# Design review: a minibinder against ATPase P

The target is ATPase P from Desulfobacteraceae, possibly a single domain of it.

Target sequence: MTIENILFDYNGTLAVDGIPVAGVREKINTHAGKVNFHVITADTFGTVNKALSETACRVVTIPVEDQAKAKAAYLERLGPSVTLACGNGANDEITLKNAALGVAVMLEEGVNTRALMASDLVIRDILDLFAYLEKPGRVTACLRT

Starting binder sequence: QKVIPSSEVLAVIEAFAKDKGMTSPSMKKMIADLKKNPAFTYDDLWVYVKHYLADDPDDGQYVDELLAELEALQ

Structure prediction before any mutation:
């Protein structure tokens, strides 16, 4: 499996209370030459862009209404078969199911049960995602049926 | 990633809609929603246009051409 893109939701996935998880921006920058990072937000005030201004990722603003549809459209643009998706909310269910690898992220805000059920695996710390990129054997072992 | 002021985006979209006769409720809703944001990247515009217009029975036919015109702004 070859992953070209990683697609993050912002709140509850990369951030807690609007603040990026410590170390996550640095991890994105470290791996940006190997994969393309994308962050989806409905933030129209520019706070996510400001928080990630030094981070090697593409921030995509989506319509507030029917966010699941907007996220699915962006996944289609990236190519589901080459994209790893991360999320925690009900509006991530379709993206987590349809991506090549769906990763449910269970931070302080929790994870929606539909998102969890649609995903391929769950992590407690977004930084563990980057360990999978560094040690892909962990993902293979977790997905063994 | 080039950021394009909302006023430039709307000028292009409204001119395109007038030229093609695009008057659907989906088009009007998209324009109203775009006015809520002060600026866009092309990736943003791609999502907005696909989100509102891709399945519209009247205006869906213009999506690819509209996106090409918006891409030229970046």
């Amino acid at each position: 499996m070859t992953i070209e893109n990683i697609l993050f939701d912002y709140n509850g996935t990369l951030a807690v209370d609007g603040i990026p998880v410590a170390g996550v921006r640095e991890k994105i920058n470290t791996h940006a030459g190997k994969v393309n990072f994308h962050v989806i937000t409905a933030d129209t005030f520019g706070t996510v862009n400001k928080a990630l201004s030094e981070t090697a990722c593409r921030v995509v603003t989506i319509p507030v209404e029917d966010q699941a549809k907007a996220k699915a459209a962006y996944l289609e643009r990236l190519g589901p078969s080459v994209t790893l998706a991360c999320g925690n909310g009900a509006n991530d269910e379709i993206t987590l199911k349809n991506a090549a690898l769906g990763v449910a992220v269970m931070l302080e805000e929790g994870v929606n049960t539909r998102a969890l059920m649609a995903s391929d695996l769950v992590i407690r710390d977004i930084l563990d995602l980057f360990a999978y990129l560094e040690k892909p054997g962990r993902v293979t072992a977790c997905l063994r049926t | 990633q080039k950021v394009i002021p909302s006023s430039e985006v709307l000028a292009v979209i409204e001119a395109f809609a007038k030229d093609k006769g695009m008057t659907s409720p989906s088009m009007k809703k998209m324009i109203a929603d775009l006015k809520k944001n002060p600026a866009f990247t092309y990736d943003d515009l791609w999502v907005y246009v696909k989100h509102y217009l891709a399945d519209d029975p009247d205006d869906g036919q213009y999506v690819d051409e509209l996106l090409a015109e918006l891409e030229a702004l970046q």

All structures and effects on binding described here come from computational prediction, and none from experiment.

## 1. Y48L

Y48L, in the binder's third helix, ranks worse than the starting design, which remains the running best. Y48 rests against target I62 and P63, whereas leucine reaches only P63. Binder D44 also loses its packing with target T61, and binder V47 with target A70, suggesting that the ring helps seat the helix.

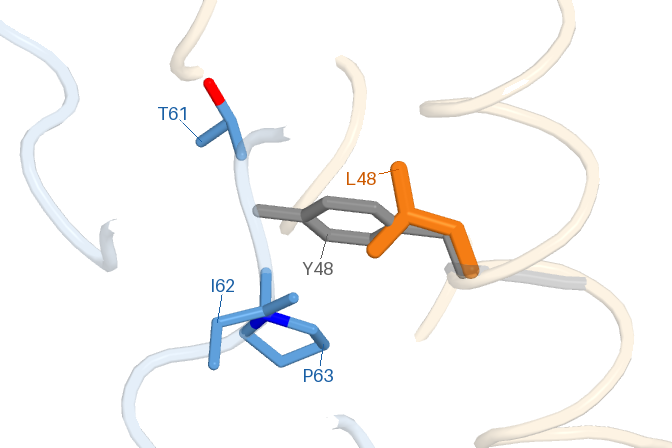
Y48L beside target T61, I62 and P63, with the old side chain gray, the new one orange and target residues blue. In every panel, a dashed line is a polar contact in that particular model; the text counts only contacts that most of the models share.

## 2. W46D

With W46D, also in helix 3, predicted affinity decreases sharply. Tryptophan covers A73 and R77 on a target helix. Aspartate forms a salt bridge with R77 but gives up A73, so a charge pair appears to be a poor replacement for the broad aromatic surface.

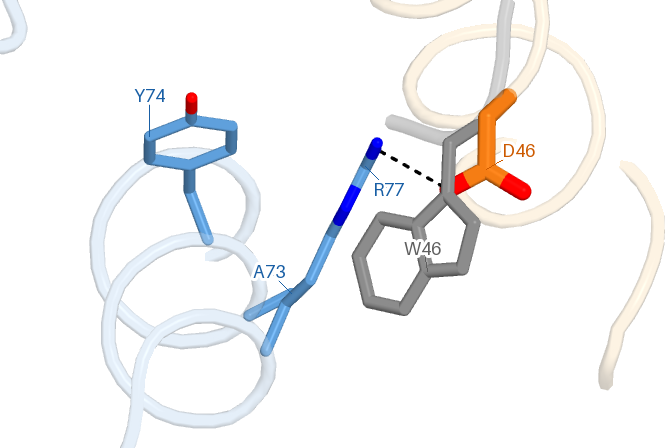
W46D with target A73, Y74 and R77.

## 3. D43E

The helix 3 substitution D43E is predicted to be tolerated, but brings no gain and is not kept. Aspartate forms salt bridges with target R58 and R77. The longer glutamate retains the bridge to R77 and simply lies against R58.

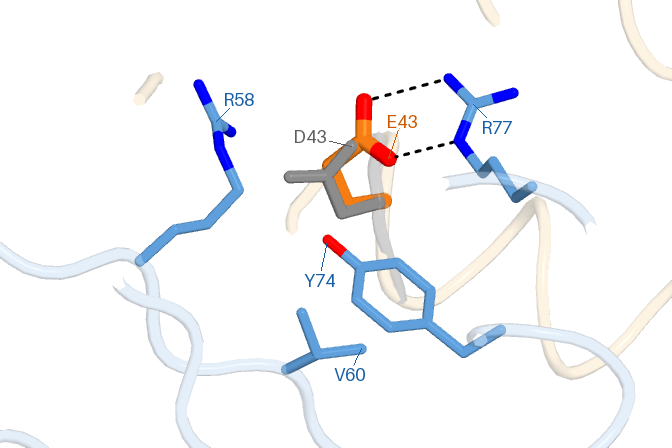
D43E among target R58, V60, Y74 and R77.

## 4. H51V

H51V, further along helix 3, outperforms the starting design in silico and becomes the running best. Histidine touches target P63, D66, K69 and A70 and hydrogen-bonds to the E65 backbone. Valine keeps only the packing with K69 and A70 and the main-chain hydrogen bond to K69. The lost contacts do not explain the gain, though a compact nonpolar group may be easier to bury here than a polar ring.

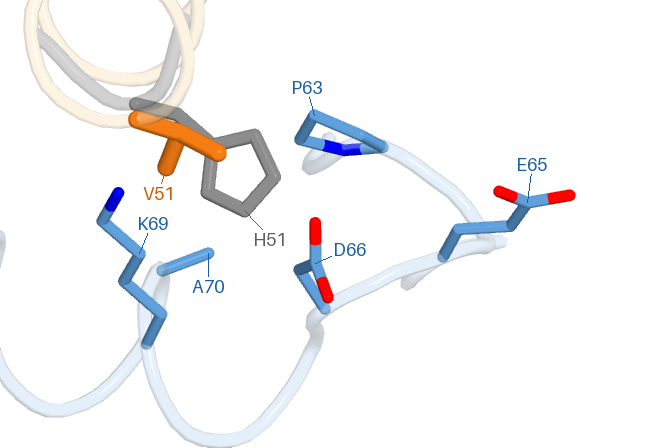
H51V near target P63, E65, D66, K69 and A70.

## 5. W46Y

The W46Y candidate ranks level with the running best and is set aside. Tyrosine stays against target R77 but loses A73. Elsewhere, binder Q1 and Y42 gain contacts with target R58 and R77, respectively, and binder D43 hydrogen-bonds to target Y74. A smaller aromatic ring seems sufficient, perhaps helped by these adjustments.

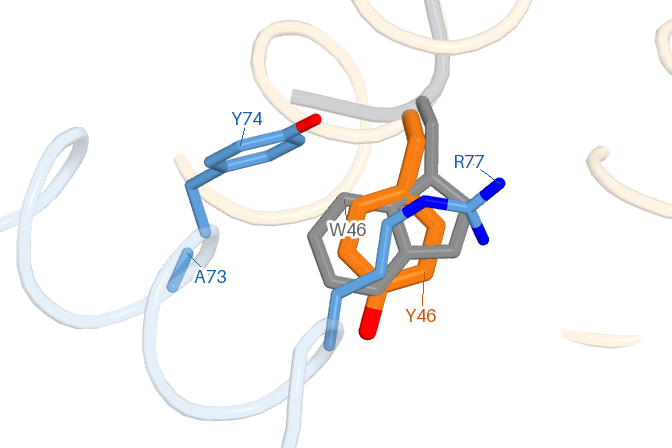
W46Y alongside target A73, Y74 and R77.

## 6. Y48E

Y48E is computed to be strongly unfavorable. Like leucine, glutamate holds on to target P63 and loses I62. Binder D44 again stops packing against target T61, although binder D43 gains contact with target Y74. Placing a charge beside this nonpolar stretch of loop probably adds to the cost of removing the ring.

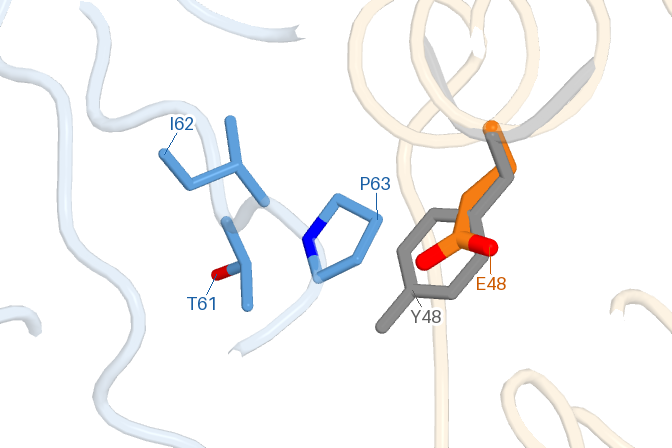
Y48E next to target T61, I62 and P63.

## 7. D43E

D43E, now tested with V51 in place, again leaves predicted affinity essentially unchanged, and D43 stays. Glutamate preserves the salt bridge to target R77, trades the one to R58 for simple packing, and loses aspartate's contact with V60. The exact reach of this acid seems to matter little.

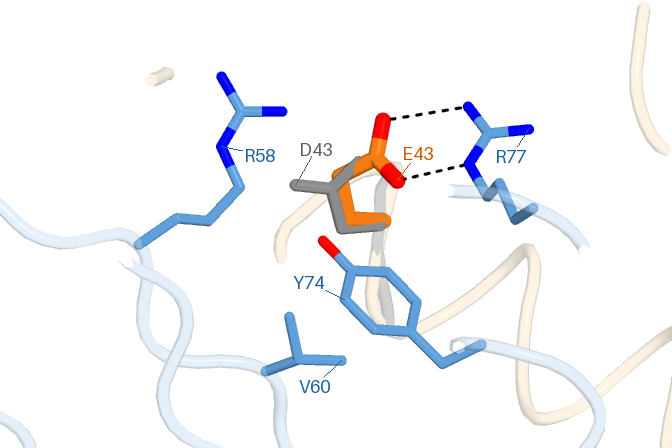
D43E with target R58, V60, Y74 and R77.

## 8. V47K

V47K, in helix 3, is predicted to be severely damaging. Valine sits in a hydrophobic patch formed by target I62, A70 and Y74. The lysine candidate cannot be placed reliably, so its contacts are unknown. A plausible cause is the penalty for burying a long, charged side chain in that patch.

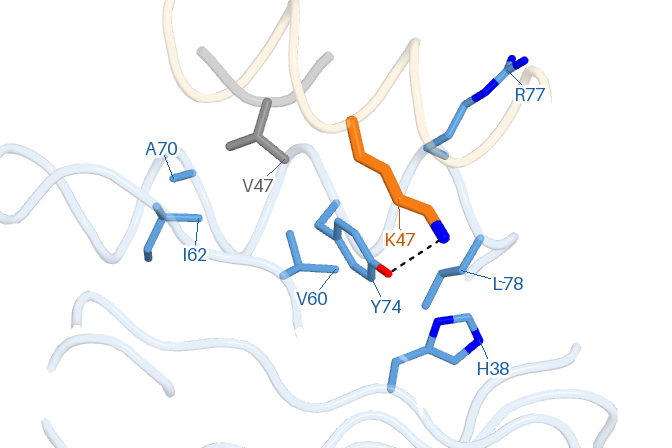
V47K and nearby target residues, including V60, I62, A70 and Y74.

## 9. V47A

V47A underperforms the running best in silico by a wide margin. Valine's packing with target I62, A70 and Y74 gives way to glancing contact with V60 and I62. Binder W46 picks up target Y74, while binder V51 loses its packing with target K69. Alanine adds no charge, so the result suggests that this patch needs enough bulk to fill it.

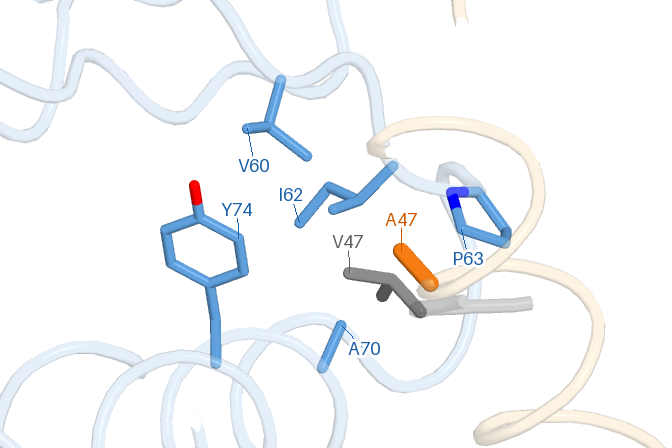
V47A facing target V60, I62, P63, A70 and Y74.

## 10. D43L

D43L is computed to be neutral and is not carried forward. Leucine lies against target R58 and R77 without either salt bridge or the V60 contact, and binder V47 loses touch with target Y74. The charge at position 43 thus appears dispensable, possibly because packing along the arginine side chains compensates.

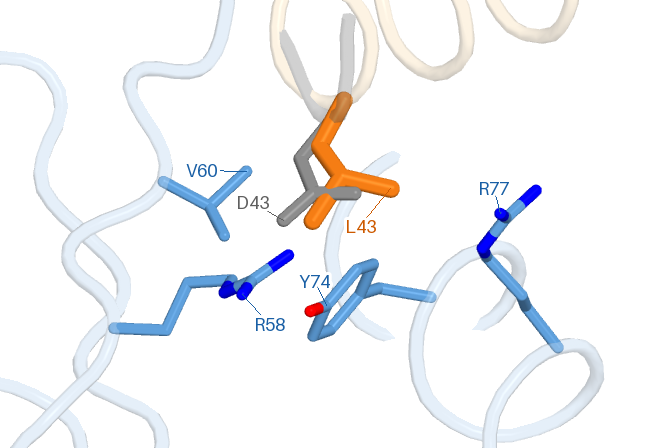
D43L amid target R58, V60, Y74 and R77.

## 11. D44S

Predicted affinity increases with D44S, in helix 3, and it joins H51V in the running best. Like aspartate, serine packs against T61 on a target strand and hydrogen-bonds to its backbone, but it also bonds to the T61 side chain.

Binder Q1 gains packing with target R58 and a hydrogen bond to the V59 backbone, and binder V3 meets target F45, while binder V51 loses its packing with target K69. The small hydroxyl side chain may fit the strand more closely and let the binder's N-terminus settle alongside.

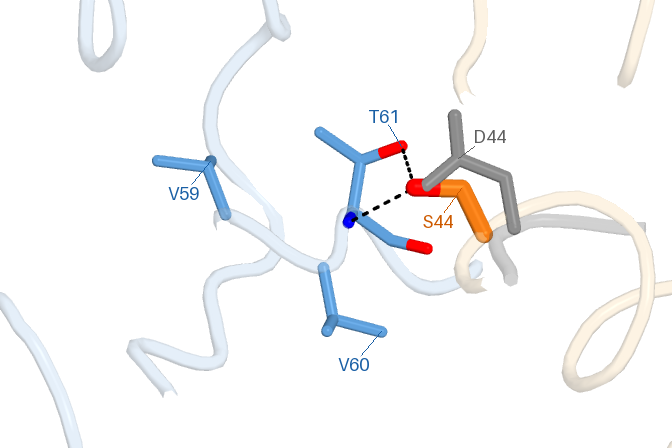
D44S against target V59, V60 and T61.

## 12. Q1L

Q1L, in the binder's N-terminal loop, ranks worse than the new running best. Leucine still contacts target R58, but it lacks the amide with which glutamine bonds to the V59 backbone. That missing hydrogen bond is the likely cost.

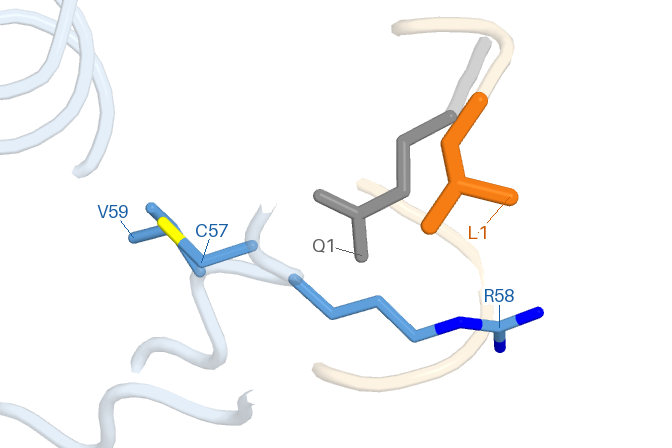
Q1L beside target C57, R58 and V59.

## 13. Y48F

Y48F is predicted to be tolerated, without an advantage, so tyrosine stays. Phenylalanine retains target I62 and P63 and adds T61. Binder V51 gains contact with target P63, while binder Q1 loses its bond to target V59. Taken with leucine and glutamate, this points to the ring as the useful part of Y48.

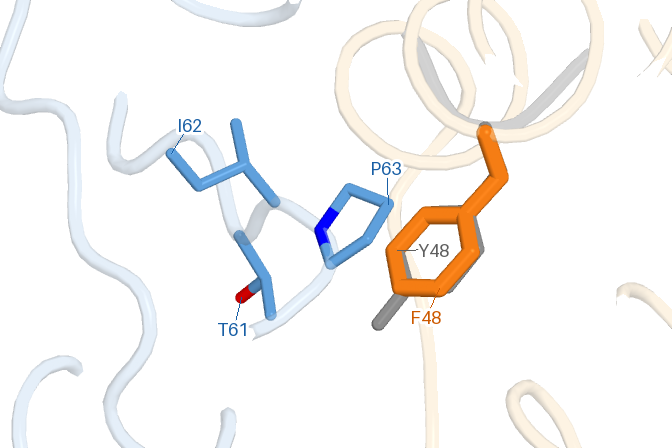
Y48F with target T61, I62 and P63.

## 14. Q1I

With Q1I, predicted affinity decreases. Isoleucine behaves like leucine, maintaining contact with target R58 while forfeiting the hydrogen bond to the V59 backbone. The same result from two differently branched side chains supports a need for a polar group here.

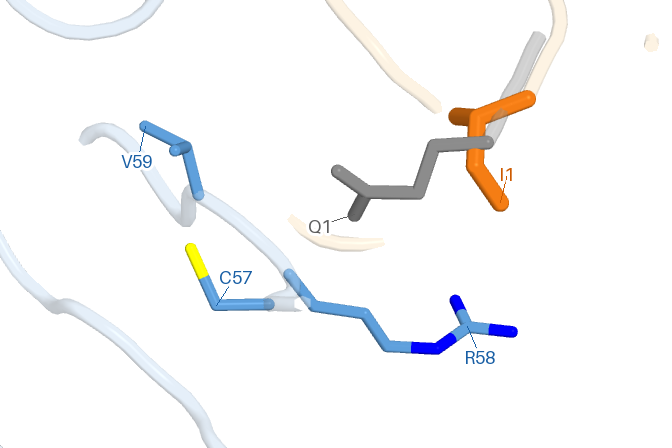
Q1I near target C57, R58 and V59.

## 15. A39F

A39F, in the binder loop before helix 3, ranks about the same as the running best and is not adopted. Alanine only grazes target F45, and phenylalanine does no more. The added ring apparently finds no useful stacking from this position.

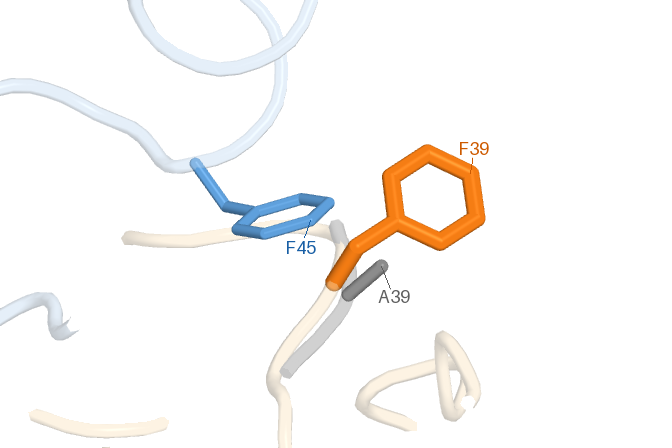
A39F and target F45.

## 16. Y52F

The helix 3 substitution Y52F makes no appreciable difference in silico, and Y52 is retained. Either ring leans on target P63, and binder V51 regains its packing with target K69. The tyrosine hydroxyl seems to contribute little.

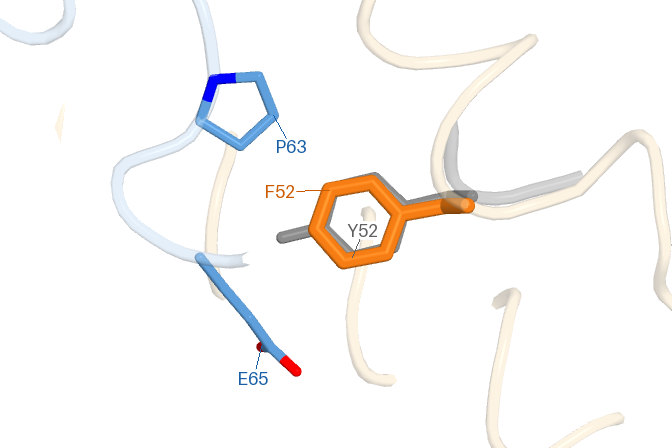
Y52F by target P63 and E65.

## 17. S44H

S44H is computed to be highly unfavorable. Histidine contacts target V60 and T61 and keeps the bond to the T61 backbone, but loses the one to its side chain. Binder Q1 lets go of target R58 and V59, and binder V3 of target F45.

New contacts from binder P38, Y42 and V47 to target F45, R77 and A73, respectively, do not compensate. The bulkier side chain probably shifts the binder on the strand and displaces its N-terminus.

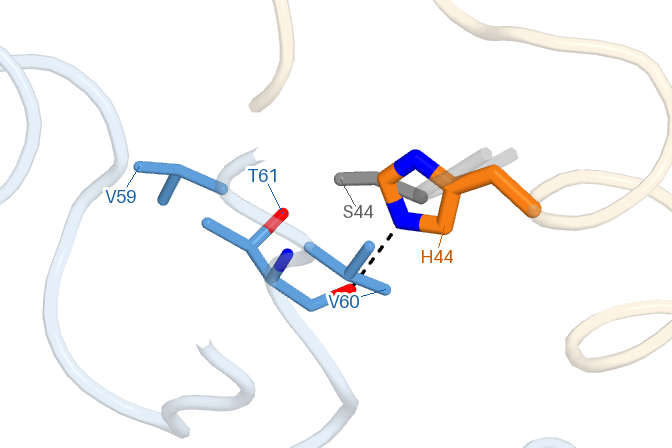
S44H opposite target V59, V60 and T61.

## Final design

The best design overall is candidate 11, which carries H51V and D44S. It ranks far better than the starting design, and its interface is predicted with confidence.

Final binder sequence: QKVIPSSEVLAVIEAFAKDKGMTSPSMKKMIADLKKNPAFTYDSLWVYVKVYLADDPDDGQYVDELLAELEALQ

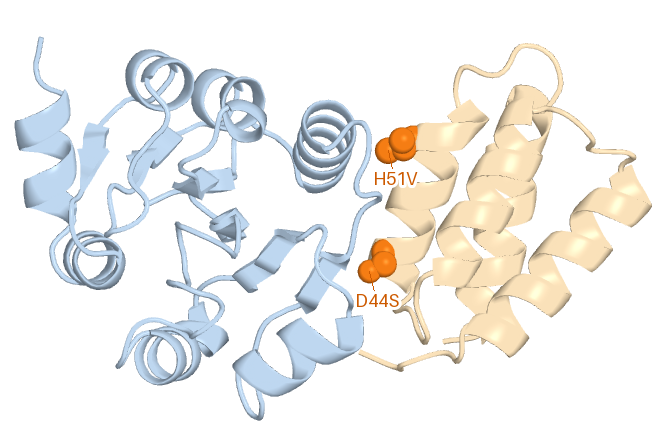
The final complex, with the target pale blue, the binder pale orange and the substituted side chains S44 and V51 as orange spheres.

## What this target wants from a binder

The predictions favor a helix with a nonpolar face against target I62, P63, A70, A73 and Y74. At its center, binder position 47 calls for a hydrophobic side chain with more bulk than alanine, as valine provides. Aromatic rings are preferred on either side: tryptophan or tyrosine at 46 against target R77, and tyrosine or phenylalanine at 48 against target I62 and P63. Valine ranks above histidine at 51, and either tyrosine or phenylalanine serves at 52.

Along the target strand, the predictions favor hydrogen bonding, with a small serine at binder position 44 for target T61 and glutamine at position 1 for the target V59 backbone. Binder position 43 accepts aspartate, glutamate or leucine despite facing two arginines, and phenylalanine at 39 adds nothing.

The substitutions to avoid are those with the largest computed losses: an acid at binder position 46 or 48, lysine or alanine at 47, and histidine at 44. Leucine at 48 and leucine or isoleucine at 1 carry smaller but clear predicted penalties.